# Side-chain substitutions in a minibinder against a DjlA domain protein

The target was a co-chaperone DjlA N-terminal domain-containing protein from Alphaproteobacteria.

Target sequence: MSTISPENALIYIMVTMSAVDRAMSDNELRDIGTIVRTLPAFSDFNEERLIPVAKECAAILQEDGGLDAVFGLVRDALPPHLRETGYALAVEIAAADLSVGAEEIRLMQLLRDTLDIDKLTAAAIERGARARHMPL

Starting binder sequence: SLSKKETKKKYKKLTKRFRPEGAKSEDDVDFDAFSPKEKIEYFQLTLLAKMFASGKTLVELLFN

A model of the two together, with the target as the first chain:
């Protein structure tokens, strides 16, 4: 049985959000790095592995059927108790620029369904991220 | 893998079926009307289109 680690699955989610972002920027890679260095889910993760893992995800995504393959890997690897964490990280990446485009909204809807996140929980996560990223 | 021409053709076919009344562009689609498989295909075609438009792989686009 071939799976990726839970940490890699979380990174795959964030990279996928970055890939659909119309303005792919260094800020998004920096945001992923900060998350990896600070969140409990990554406490045992070697941060030197971040770039190689992100490149693995991008290489899969660029193939025919690649998005379906990434979602399958994520669903198989991410334990149920981290599904809301995975969704929250996707929202964090989408909200980081304070300009959430139609593609990010659409991908969040697809991801919510893939991770089996109910509507009320998803709305709460989205609202928390918006509150956290509001400028002065 | 799909060529640039095949990607553009598939994108137009998919979005044309679900373009809402008064749409301003090909990107104005009724995404909620897509089946789950069509939603995944939509994003896959979008990612391929980015690569063809830039001449870069996704790795190059993300780590530029």
């Amino acid at each position: 049985m071939s799976t990726i680690s839970p940490e890699n699955a979380l990174i795959y989610i964030m990279v996928t959000m970055s890939a659909v972002d119309r303005a792919m920027s260094d800020n998004e890679l920096r945001d992923i790095g900060t998350i990896v260095r600070t969140l409990p889910a990554f406490s045992d993760f070697n941060e030197e592995r971040l770039i190689p893992v992100a490149k693995e995800c991008a290489a899969i995504l660029q193939e025919d059927g690649g998005l379906d393959a990434v979602f399958g890997l994520v669903r198989d690897a991410l334990p149920p108790h981290l599904r809301e964490t995975g969704y929250a990280l996707a929202v964090e990446i989408a909200a980081a620029d304070l300009s959430v485009g139609a593609e990010e909204i659409r991908l969040m809807q697809l991801l919510r369904d893939t991770l089996d996140i109910d509507k009320l929980t998803a709305a709460a996560i989205e609202r928390g991220a918006r509150a956290r990223h509001m400028p002065l | 893998s799909l060529s640039k021409k095949e990607t553009k053709k598939k994108y137009k076919k998919l979005t044309k079926r679900f373009r809402p009344e008064g749409a301003k562009s090909e990107d104005d689609v009724d995404f909620d009307a897509f089946s789950p498989k069509e939603k995944i295909e939509y994003f896959q075609l979008t990612l391929l289109a980015k690569m063809f438009a830039s001449g870069k792989t996704l790795v190059e686009l993300l780590f530029n």

All structures and outcomes described here were predicted by computation, and none was tested experimentally.

## 1. L2Y

L2Y left the binder about as sticky toward the target as before, according to the prediction. In a binder loop, L2 had made a hydrogen bond to target D64 through its backbone, whereas Y2 only grazed that residue. Binder L61 also lost its packing against target M24, suggesting that neither contact was decisive. The starting design remained the incumbent, the best design so far.

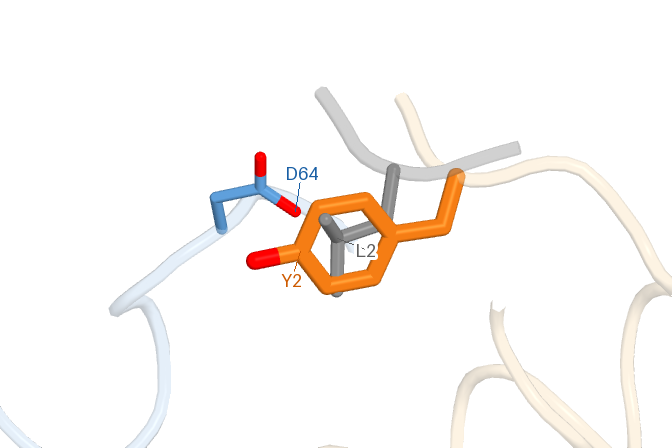
L2Y beside target D64, with the old side chain in gray, the new one in orange and the target in blue. Dashes in these pictures mark polar contacts in a single prediction; the discussion ignores those that don't recur across predictions.

## 2. D27Q, Y42H and V59F

For D27Q, Y42H and V59F together, the computed verdict was strongly destabilizing for binding. On binder helix 2, Y42 had hydrogen-bonded to target E103 and R106 and rested against E103; histidine kept only the bond to E103. On helix 3, F59 met target K55 and A58 as valine had, while loop residue 27 lost a marginal contact with target R106. The reduced contact at position 42 was a plausible cause, though it was not isolated. The variant was dropped.

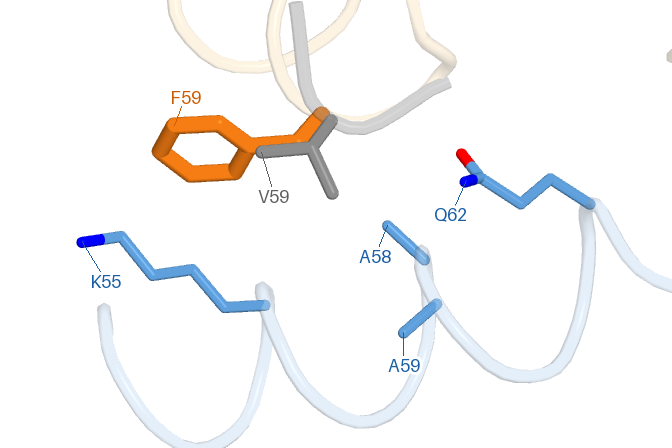
V59F with target K55, A58, A59 and Q62.

## 3. D32M, Y42I and M51I

Versus the incumbent, the variant bearing D32M, Y42I and M51I was predicted to be much the weaker binder. Previously, binder D32 had brushed target Q109, Y42 had engaged target E103 and R106, and M51 had lain against target Q62. The variant could not be placed reliably on the target, so its contacts were unknown, and it was discarded.

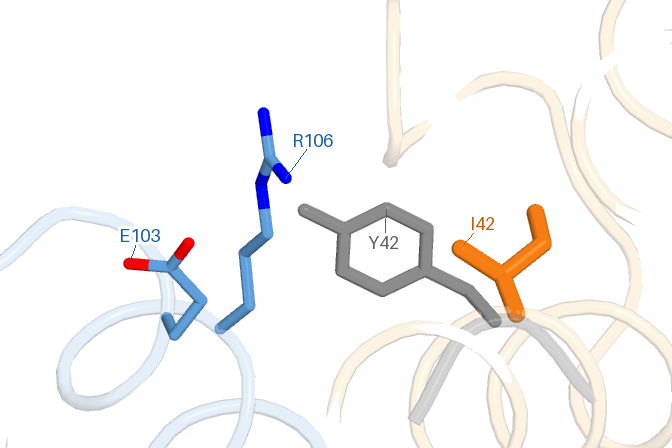
Y42I with target E103 and R106.

## 4. Y42V

Y42V alone rendered the modelled binder far less sticky toward the target. Again no dependable bound arrangement emerged. Valine has neither the ring nor the hydroxyl of tyrosine, and it probably could not reach across to target E103 and R106. A change at binder position 42 was thus enough to cause a large predicted loss, and Y42 stayed.

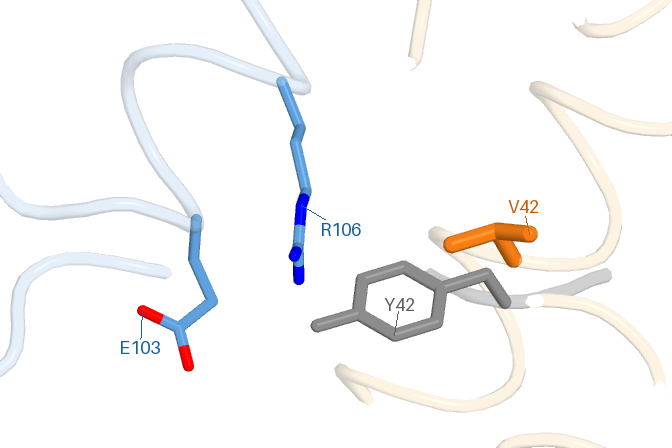
Y42V with target E103 and R106.

## 5. E38D, K39Y and Q44R

The combination of E38D, K39Y and Q44R was computed to be strongly stabilizing for binding. All lay on binder helix 2. Where K39 had packed only against target L110, Y39 lay against L67, E103, R106, L107 and L110 and hydrogen-bonded to the backbone of E103. Its ring probably suited this leucine-rich patch better than a charged chain did.

Binder Q44 had bonded to the target backbone at L61, E63, G66 and L67; R44 bonded to it at Q62 and E63 and packed along Q62 to D64. Binder position 38 made no lasting contact in either form. The binder also shifted on the target: its F31 moved onto target A102 and E103, and replaced binder V29 in making a backbone hydrogen bond to target R106. No single substitution could be credited, and all three were carried forward in the new incumbent.

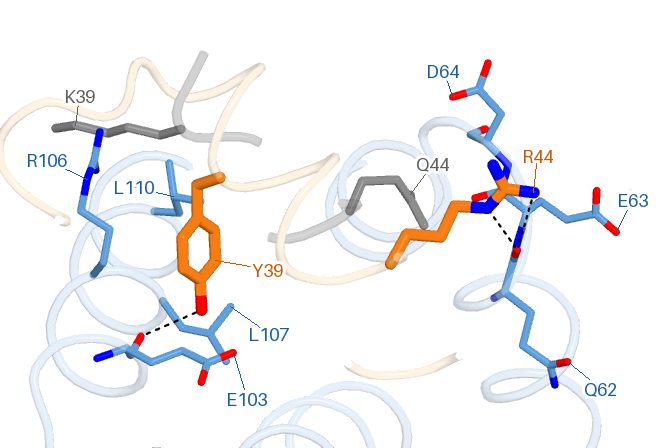
Q44R and K39Y with target Q62, E63, D64, E103, R106, L107 and L110.

## 6. Y39S, F43I and L62K

Against the new incumbent, the variant with Y39S, F43I and L62K was expected to bind far more weakly. Its position on the target was uncertain. Serine removed the ring of binder Y39, isoleucine replaced the ring that had met target T16, V20, L61, L67 and L107, and lysine put a charge where binder L62 had touched target V15, S18 and M24. Any of these could have spoiled nonpolar packing, and none was kept.

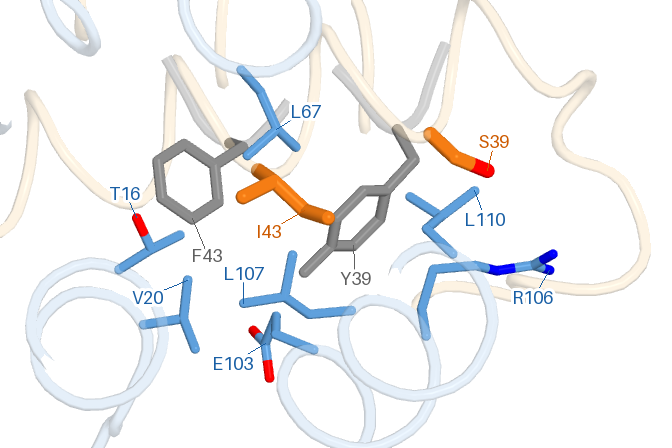
F43I and Y39S with target T16, V20, L67, E103, R106, L107 and L110.

## 7. F34M

F34M was predicted to make the binder stickier toward the target. This loop residue hydrogen-bonded to target R106 through its backbone both before and after, so its own contacts did not explain the gain. Elsewhere, binder F31 gained packing against target R106, and binder F63 lost contact with target L29. The flexible methionine may have let the loop settle more closely. The variant became the incumbent.

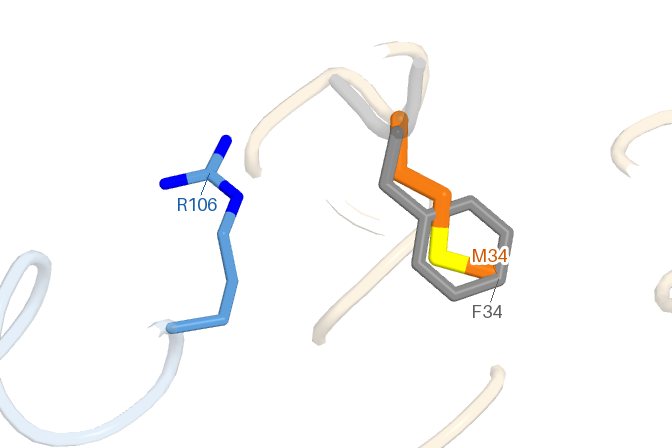
F34M with target R106.

## 8. Y39E

The predicted verdict on Y39E was strongly destabilizing for binding. Glutamate formed a salt bridge with target R106 but gave up the tyrosine's broad packing and its bond to the backbone of target E103. Binder F43 traded target T16 and L61 for E103 and R106, and binder M34 lost its hydrogen bond. A charge pair apparently could not replace a ring seated among leucines, and Y39 was retained.

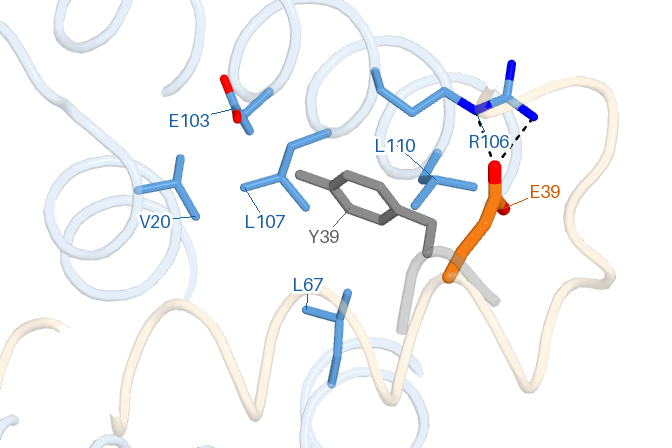
Y39E with target V20, L67, E103, R106, L107 and L110.

## 9. L47T

Compared with the incumbent, the L47T variant was modelled as the weaker binder. From binder helix 2, L47 had reached target L61, whereas the shorter, more polar threonine made no persistent contact. Loss of this leucine pairing was the likely cost, and the substitution was rejected.

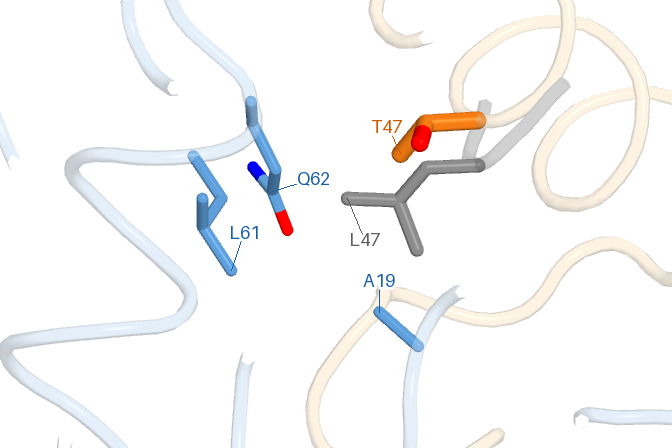
L47T with target A19, L61 and Q62.

## 10. F31L, Y39F and R44A

Together, F31L, Y39F and R44A made the binder far less sticky in the prediction. No trustworthy complex was obtained. The variant lacked the loop ring that had covered target A102, E103 and R106, the hydroxyl at binder position 39, and the arginine that had followed target Q62 to D64. The value of the hydroxyl alone therefore remained unknown. The incumbent stood.

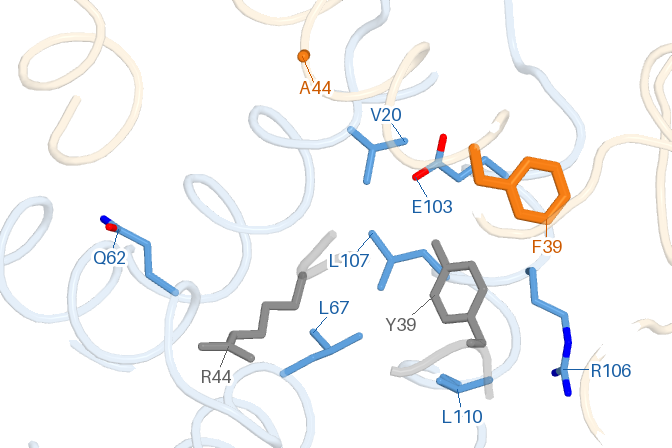
Y39F and R44A, overlaid on the incumbent's pose, with target residues including Q62, L67, E103 and R106.

## 11. P36L, Y39W and L62E

Taken as a set, P36L, Y39W and L62E were computed to destabilize binding severely. Binder P36, on helix 2, had only skimmed target R106, and the variant's contacts could not be established. Tryptophan may have been too large for the tyrosine's site, or glutamate poorly suited to the surface at target V15 and S18, but these possibilities could not be separated. None was adopted.

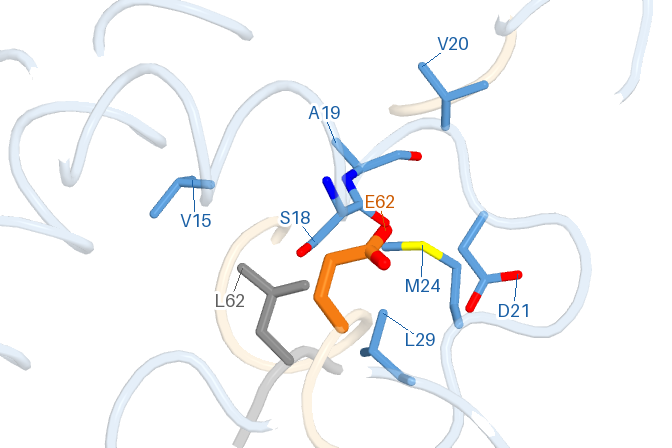
L62E, overlaid on the incumbent's pose, with target residues including V15, S18, D21 and M24.

## 12. P36Y, F43W and R44W

Relative to the incumbent, the variant carrying P36Y, F43W and R44W was predicted to bind much more weakly. It found no well-defined seat on the target. Bulky rings along binder helix 2 may have crowded the interface, particularly where F43 had fitted among target V20, L61 and L67. Tryptophan was also unlikely to reproduce the arginine's bonds to the target backbone. The incumbent was unchanged.

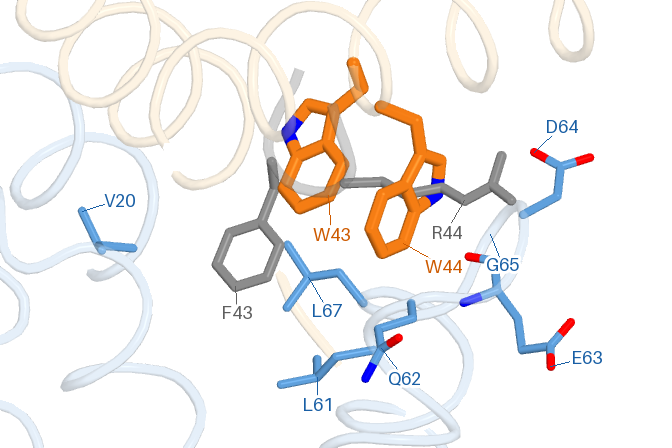
R44W and F43W, overlaid on the incumbent's pose, with target V20, L61 to G65 and L67.

## 13. R44K

R44K rendered the modelled binder less sticky toward the target. Lysine still lay against target E63 and D64 and gained a salt bridge with D64, but it lost the hydrogen bonds to the backbone of Q62 and E63. Binder L48, L58 and V59 also lost contact with target Q62, A19 and A54, respectively. The branched guanidinium group of arginine, a good donor to backbone carbonyls, seemed to offer something that charge alone did not. R44 was kept.

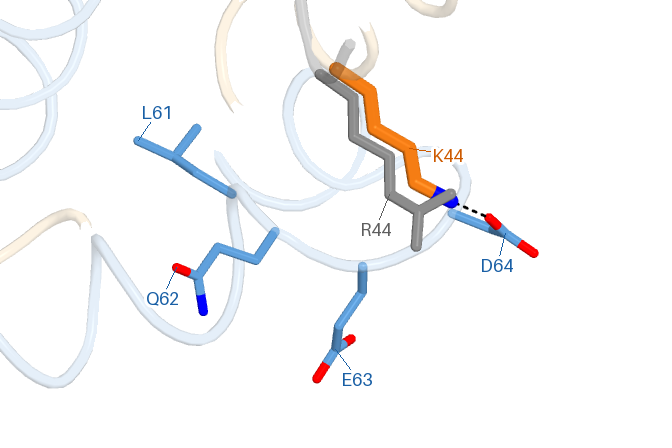
R44K with target L61, Q62, E63 and D64.

## 14. V59W

For V59W, the computed effect on binding was strongly destabilizing. Tryptophan touched target I51, A54 and K55 just as valine had, so the differences lay elsewhere. Binder R44 and L48 lost packing against target Q62, and binder L58 left target A19. New contacts, from binder R44 to target D64 and from binder L62 to target A19 and M24, evidently did not compensate. The large ring may have pushed helix 3 and its neighbours out of their best fit. Valine stayed.

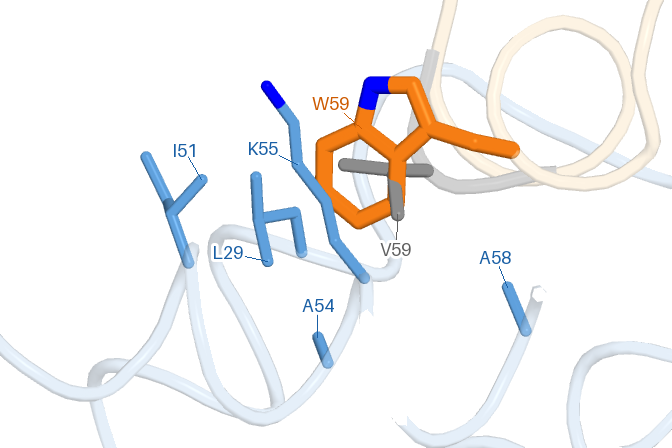
V59W with target L29, I51, A54, K55 and A58.

## 15. F31L, V59Y and L61F

Versus the incumbent, the variant with F31L, V59Y and L61F was expected to be a far weaker binder. Its placement was too uncertain to assign contacts. It removed the loop ring beside target A102, E103 and R106, and enlarged the helix 3 residues facing target A54 and M24. The result agreed with a dislike of bulk at binder position 59, without isolating it. The variant was set aside.

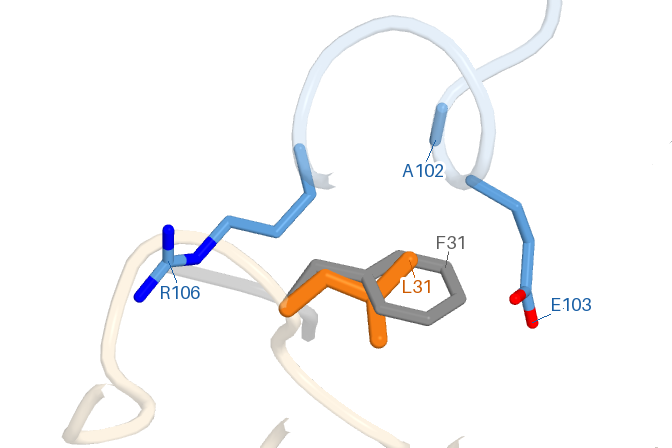
F31L with target A102, E103 and R106.

## 16. I40S

I40S left the predicted stickiness of the binder roughly unchanged. On binder helix 2, I40 had packed against target G65, L67 and D68, whereas serine hydrogen-bonded to D68. At this partly polar site, the new bond may have offset the lost packing. With no clear gain, the incumbent kept I40.

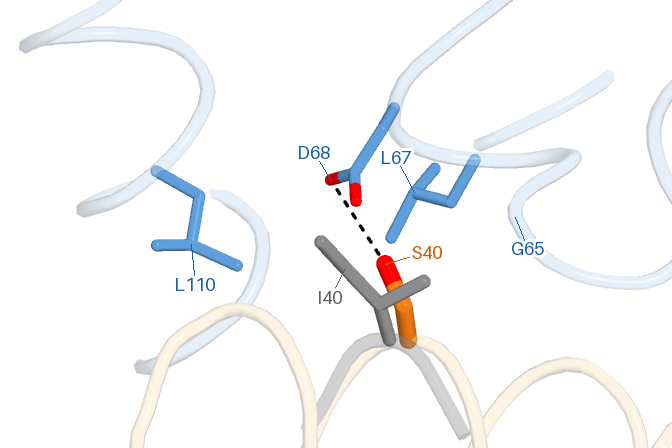
I40S with target G65, L67, D68 and L110.

## 17. P36R

The computed verdict on P36R was neutral for binding. Proline had made only glancing contact with target R106, while arginine reached target D68 and formed a salt bridge. Such pairs often yield little at a protein surface, and the cost of shedding water and ordering a long side chain may have cancelled the attraction. The substitution was not carried forward.

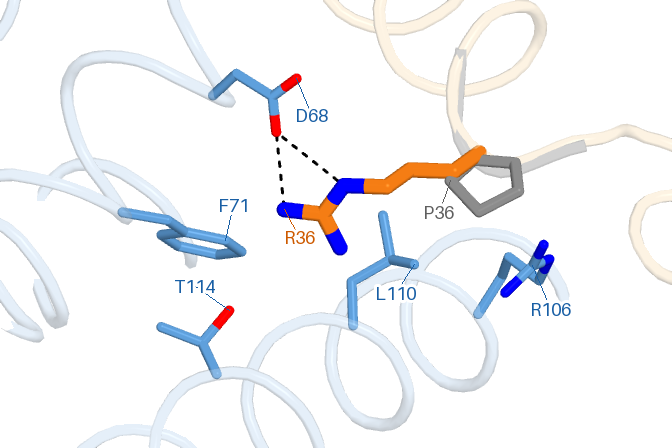
P36R with target D68, F71, R106, L110 and T114.

## 18. Y42Q

Against the incumbent, the Y42Q variant was predicted to be much the weaker binder. Binder Y42 by now only packed against target E103, yet with glutamine no reliable binding mode emerged. That modest contact did not explain so large a loss, although the ring may also have supported the binder's own structure. Tyrosine was retained.

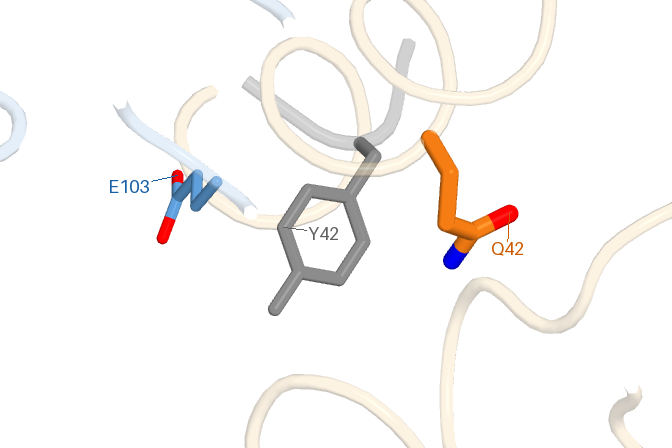
Y42Q, overlaid on the incumbent's pose, with target E103.

## The resulting design and the target's preferences

The best design overall was the variant from section 7, carrying F34M, E38D, K39Y and Q44R. It was predicted to bind far better than the starting design, and its interface was modelled with confidence.

Final binder sequence: SLSKKETKKKYKKLTKRFRPEGAKSEDDVDFDAMSPKDYIEYFRLTLLAKMFASGKTLVELLFN

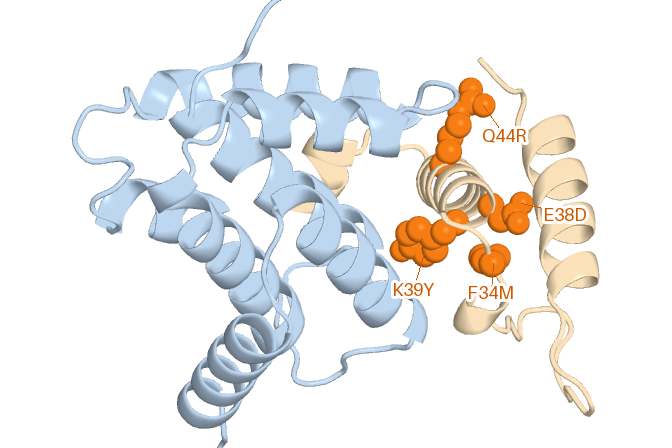
The whole final complex, with the target in pale blue, the binder in pale orange and the side chains that differ from the start as orange spheres.

The predictions favored an aromatic centre on binder helix 2: Y39 among target L67, L107 and L110 with a bond to the E103 backbone, Y42 against target E103, and F43 beside target V20, L61 and L67. Single substitutions supported both tyrosines, whereas F43 was changed only in combination. On the same helix, they favored leucine at 47 to reach target L61, and arginine at 44 to bond to the target backbone at Q62 and E63.

In the binder loop, methionine was preferred to phenylalanine at 34, with F31 lying against target A102, E103 and R106. Helix 3 presented a nonpolar face of L58, V59, L61, L62 and F63, in which position 59 appeared to need a compact side chain. Near target D68, the binder tolerated arginine at 36 or serine at 40.

The predictions argued against replacing either central tyrosine, shortening binder L47 or putting a large ring at position 59. They also discouraged trading packing or backbone hydrogen bonds for a salt bridge, since no variant that gained one was predicted to bind better.